Designing a minibinder against a Leptospira nuclear transport factor 2

An isoleucine on a β-strand offers a hydrophobic foothold on nuclear transport factor 2 from Leptospira vanthielii, amid polar loops and charged side chains. A helical minibinder of 83 residues was designed against this surface. Every structure and binding effect described here was predicted by computation, not measured.

Target sequence: MKIPKIAETLIQASNERDVEMYLSCFTQNAIYADIGEKETVVGKKAIEKNFREMKYEVHTEPTHIEETSDKITMKVKATGNFKGSPLHFEYQIKLQSGLIQDLKIDLI

Starting binder: MSKLEELFEELMKELKKEFKKEFEKVDDPEELINEMAGKFFDQVFDEVNTPRQYEQVFSLARRAIKRFEELVEELEKEKEKKQ

This is the structural model for those sequences.
Amino acid sequence: MKIPKIAETLIQASNERDVEMYLSCFTQNAIYADIGEKETVVGKKAIEKNFREMKYEVHTEPTHIEETSDKITMKVKATGNFKGSPLHFEYQIKLQSGLIQDLKIDLI
Amino acid sequence: MSKLEELFEELMKELKKEFKKEFEKVDDPEELINEMAGKFFDQVFDEVNTPRQYEQVFSLARRAIKRFEELVEELEKEKEKKQ
């Protein structure tokens, strides 16, 4: 499966808990929304806080990807020590200048 | 005009008032922009029920950020004139 570089970096950074690599994927005022948790944040500082406050051990692997002009739709399997593992999510990514401007995560 | 756009305009009026009040207290206007956009997003999120409404809310949040950026430019010009 061929994965766009930005999506590959995002997944790698998340799995390795590499905060600098993770934040490098986003624009300064990126919008992040987790629909199932009803969590929304704006900006790198809020995204960093959200990333650092993760309370579960989670491994994420892509299972399907579709790429259009400036959007990436990526389905992932998340395995970890949370209730109901594994869960499947859909990431909808909108890019600006090669960086993530909007990230929406929804439970499938 | 859709209900989400009406809510956007109402919230923007109130958030701009809060923005102006807080602008004099903050060192980093960009952080204030993100904070206000986040408050907007939180308040409208409960109104979203369809995939198209999610797209609208992301678009509206982006519009809110742009309006706050424009407001910062206006406030900085006014501050310089008074000094």

That isoleucine, target I31, initially lay against binder F41 in helix 2 and F58, R62 and I65 in helix 3. Each mutant was made from, and compared with, the best design so far, called the parent. All replacements were in the binder.

The mutant E55K/R62E was a far poorer predicted binder than the starting design. Binder R62 had formed a salt bridge with target D102 and hydrogen bonds to target N29 and the backbone of Q101, whereas E55 only grazed target K71. Both charge reversals could have brought like charges together, but the mutant could not be placed reliably enough to tell.

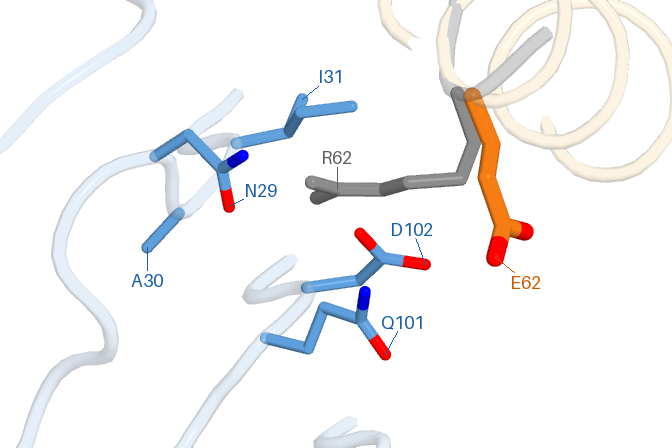
R62E, with the mutant laid onto the earlier pose, near target N29, I31, Q101 and D102 (old side chain gray, new orange, target residues blue). Here and below, any dashes link polar atoms that lie close in one sampled model; the text goes by what most predictions agree on, which may be fewer bonds.

A61Y/I65N also gave a far poorer predicted binder, with no dependable pose. Binder I65 had rested on target I31, and A61 lay just within reach of it. A bulky tyrosine may have crowded this spot, or the polar asparagine may have been a poor cover for the isoleucine.

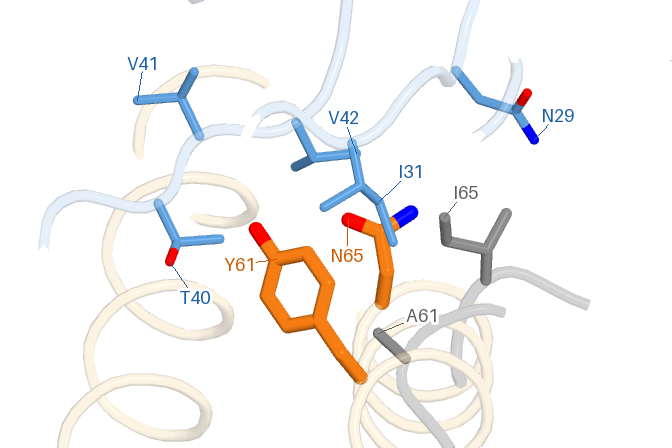
A61Y/I65N near target N29, I31, T40 and V42.

With F41Y/F58I, the design became a poorer predicted binder. Both binder phenylalanines had lain on target I31 and A33, with F58 extending to D102, L103 and K104. Adding a hydroxyl to one ring and removing the other may have spoiled the fit, though the mutant's position was too uncertain to show how.

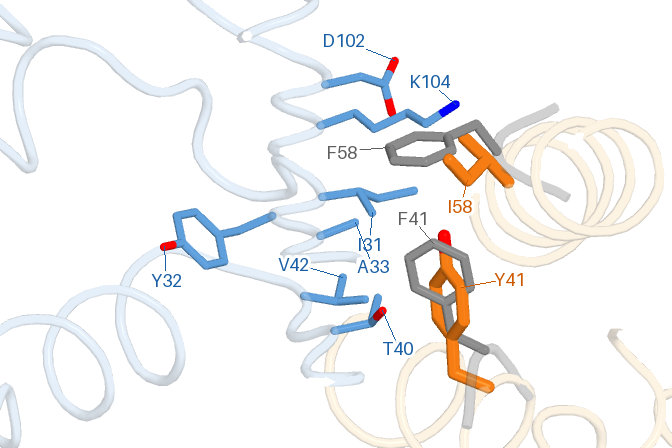
F41Y/F58I among target I31, A33, T40, D102 and K104.

F41A/E55D produced a far better predicted binder and became the parent. Binder D55 formed a salt bridge with target K104, which the longer glutamate had not made. A41 touched only target T40, giving up the ring's contacts with I31 and A33, and binder D42 lost its hydrogen bond to T40. The new ion pair, relief of crowding, or both could have outweighed these losses.

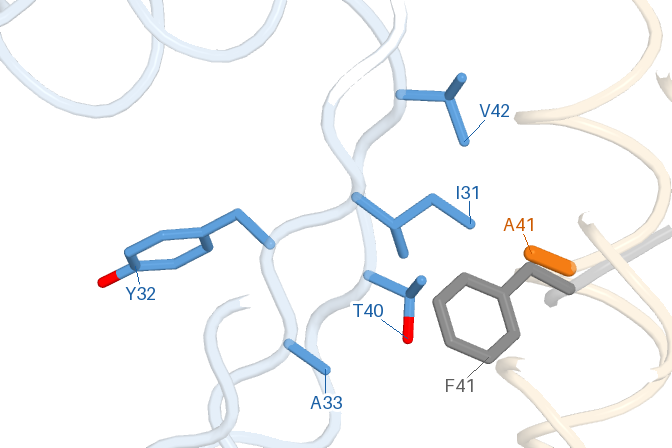
F41A beside target I31, A33, T40 and V42.

Against this new parent, E31K/A37V was a poorer predicted binder. In the parent, binder E31 hydrogen-bonded to target Q28 and lay against K45; lysine, perhaps repelled by K45, held neither contact. V37 still met target V42, but the pose shifted. Binder N34 lost its contacts with target Q28, N29 and G43, and new hydrogen bonds to V42 and T40 evidently did not compensate.

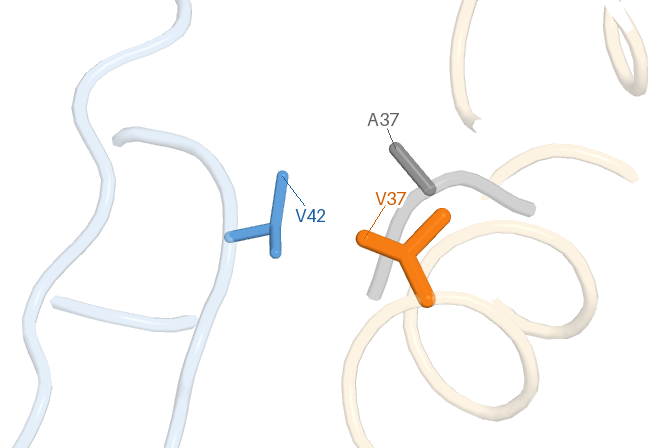
A37V beside target V42.

The pair E31Y/R62S likewise made a poorer predicted binder. Binder Y31 stayed against target K45 but lacked the hydrogen bond to Q28. Serine was too short to keep the arginine's salt bridge and hydrogen bonds, although binder A61 and I65 settled onto target I31. Either replacement might have caused the decline.

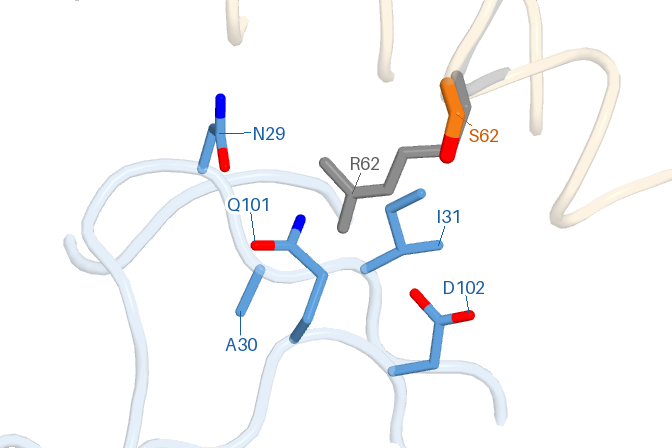
R62S near target N29, I31, Q101 and D102.

E30N/A37V was a poorer predicted binder as well. The shorter N30 no longer held the binder's contact with target Q28, and binder F45 came away from target I35. Valine again touched only target V42, as alanine had, so its extra bulk appeared to buy little.

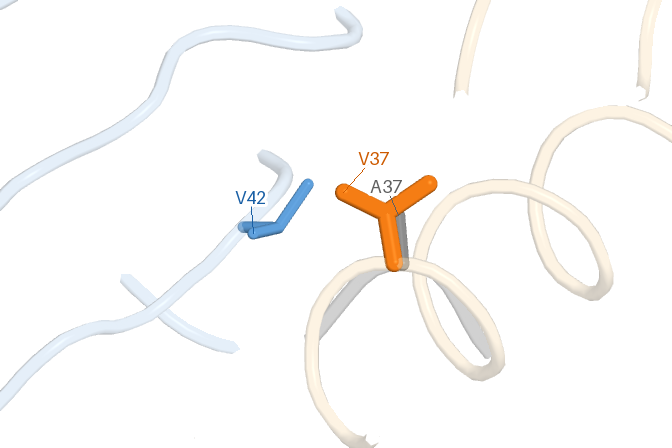
A37V and the neighboring target V42.

Combining E30Q with Y54V yielded a poorer predicted binder. Binder Q30 left target Q28 and merely brushed N29. V54 remained on target I35, though with less surface to offer than a tyrosine ring, and binder R62 lost a hydrogen bond to target N29. Both changes at position 30 had thus coincided with loss of the Q28 contact.

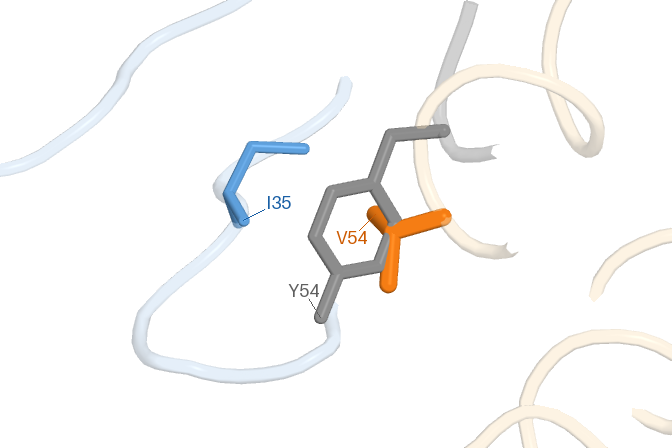
Y54V against target I35.

A61S/I65F was about as good a predicted binder as the parent, which was retained. Binder S61 only skimmed target I31, like the alanine before it, while F65 lay more fully on target V42 than isoleucine had. In a shifted pose, binder E31 paired with target K49 instead of touching K45, and D42 hydrogen-bonded to target T40, but N34 released target Q28 and N29. Gains and losses seemed to cancel.

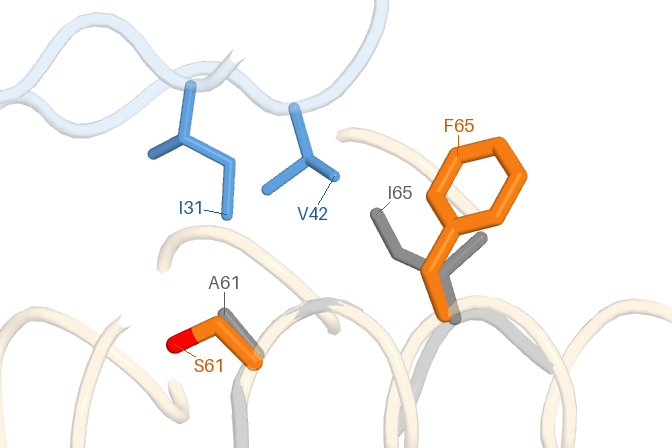
A61S/I65F near target I31 and V42, with the old binder laid onto the new pose.

A far poorer predicted binder resulted from N34M/F58L. Methionine kept the binder's contacts with target N29, V42 and G43, but could not donate asparagine's hydrogen bond to the Q28 backbone. Binder L58 reached only target I31, abandoning A33, D102, L103 and K104, and R62 lost a hydrogen bond to target N29. The shrunken footprint at 58 was a plausible cause, since leucine lacks the ring's broad, flat face.

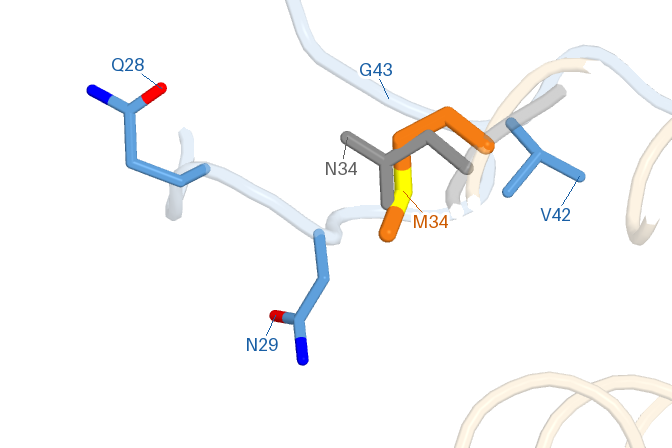
N34M beside target Q28, N29, V42 and G43.

The replacements A37G/D55P led to a poorer predicted binder. Glycine left the binder in only faint contact with target V42, and proline removed the salt bridge to target K104. Binder N34 also lost its hydrogen bond to target Q28. Both new residues tend to destabilize helices, which may have added to the cost.

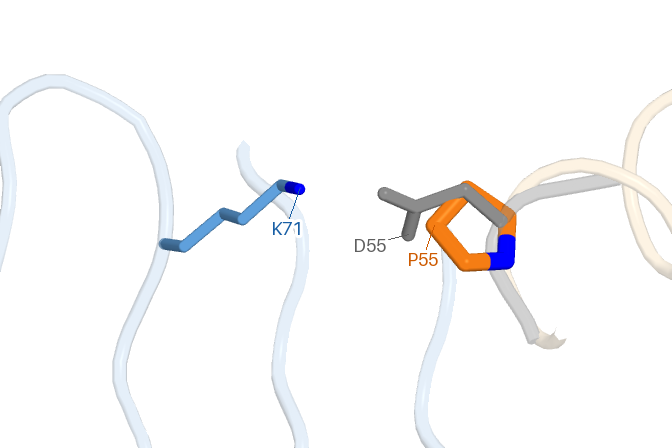
D55P near target K71, with the old binder laid onto the new pose.

N34D/D42K was a better predicted binder and took over as parent. Binder D34 kept its place against target N29, V42 and G43 but lost the hydrogen bond to the Q28 backbone, and K42 only brushed target K38 and T40. Elsewhere, binder E31 formed a salt bridge with target K45. That pairing may have helped, but the replaced residues' own contacts did not explain the gain.

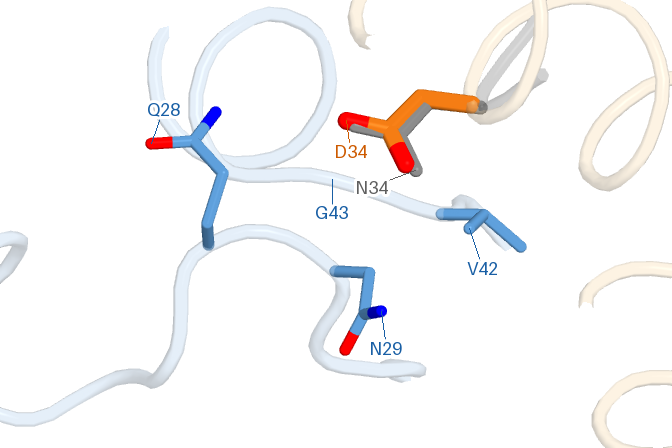
N34D beside target Q28, N29, V42 and G43.

D34N/V57H, which restored the asparagine, gave a better predicted binder again and was carried forward with K42 still in place. Binder N34 recovered its hydrogen bond to the target Q28 backbone. Whereas V57 had made no lasting contact, the longer, polar H57 lay against target T40 and hydrogen-bonded to it. Binder F45 also reached target A33, while E31 still touched target K45 without the salt bridge. Because the preceding mutant had improved while losing N34, the histidine was the likelier contributor, though it was not tested alone.

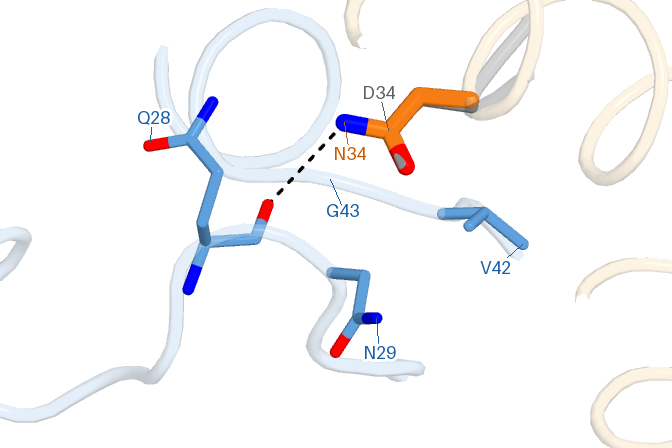
D34N beside target Q28, N29, V42 and G43.

Relative to that parent, E31D/F58I was a far poorer predicted binder. Binder D31 gained a salt bridge with target K45, yet I58 lost target L103 while retaining I31, A33, D102 and K104, and binder F45 slipped off target A33. The changes looked modest for so large a decline, but suggested that an ion pair at the edge could not offset a looser central fit.

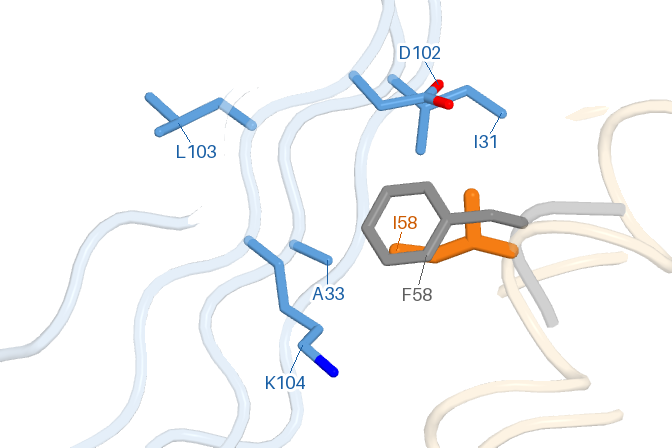
F58I among target I31, A33, D102, L103 and K104.

The mutant F45M/F58I proved a poorer predicted binder. Binder F45 had spanned target A33, I35, K38, E39 and T40, whereas the slender methionine met only K38. I58 missed target D102 and L103, and binder R62 lost a hydrogen bond to target N29. Hydrophobicity alone apparently did not substitute for aromatic shape.

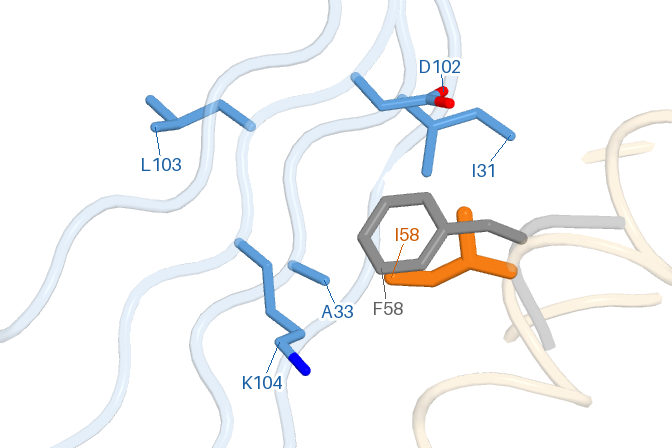
F58I with target I31, A33, D102, L103 and K104.

N34D/R62S was neither a better nor a poorer predicted binder to any clear degree, and the parent stood. Binder D34 lost target V42 and the hydrogen bond to Q28, and S62 gave up the arginine's polar network. As in the earlier R62S mutant, binder A61 and I65 closed onto target I31, perhaps compensating. The arginine's elaborate contacts were therefore dispensable in this background.

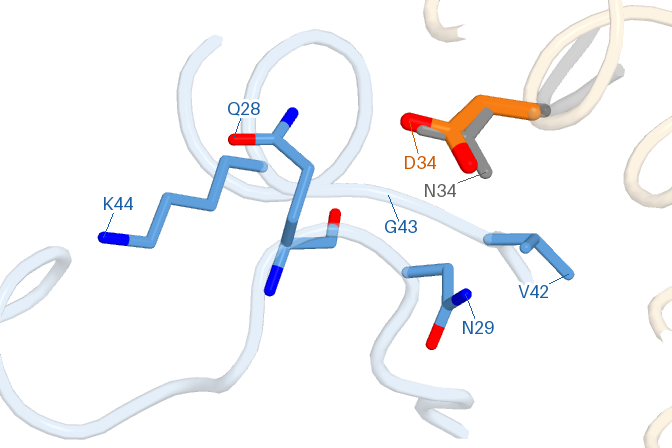
N34D near target Q28, N29, V42, G43 and K44.

The best design overall was the D34N/V57H mutant, which differed from the start by F41A/D42K/E55D/V57H. It was a far better predicted binder than the starting design, with a confidently modelled interface.

Final binder: MSKLEELFEELMKELKKEFKKEFEKVDDPEELINEMAGKFAKQVFDEVNTPRQYDQHFSLARRAIKRFEELVEELEKEKEKKQ

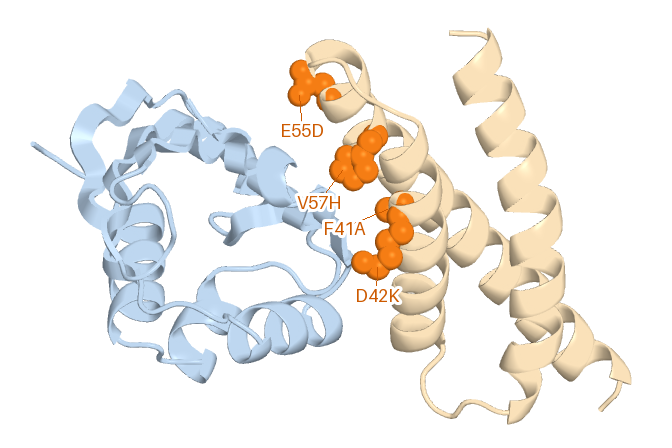
The final complex, with the target pale blue, the binder pale orange and side chains that differ from the start as orange spheres.

The predictions favored a binder that covered the target's strands with aromatic rings: F58 over target I31, A33 and D102 to K104, and F45 and Y54 around target I35. Every mutant lacking F58 was a poorer predicted binder, although each carried a second replacement. Small alanines suited binder positions 37 and 41, facing target V42 and T40. Around this core, the favored polar residues were an aspartate at 55 for target K104, a histidine at 57 for target T40, and glutamates at 30 and 31 near target Q28 and K45. Lysine at 42 was retained without a clear role.

Binder N34 and R62 supplied hydrogen bonds to the target loop at Q28 and N29, but could be exchanged together for aspartate and serine at little predicted cost. The combinations to avoid were those that shrank the rings at 45, 54 or 58, reversed the charges at 31, 55 or 62, put tyrosine at 61 with asparagine at 65, or introduced glycine and proline into the contacting helices.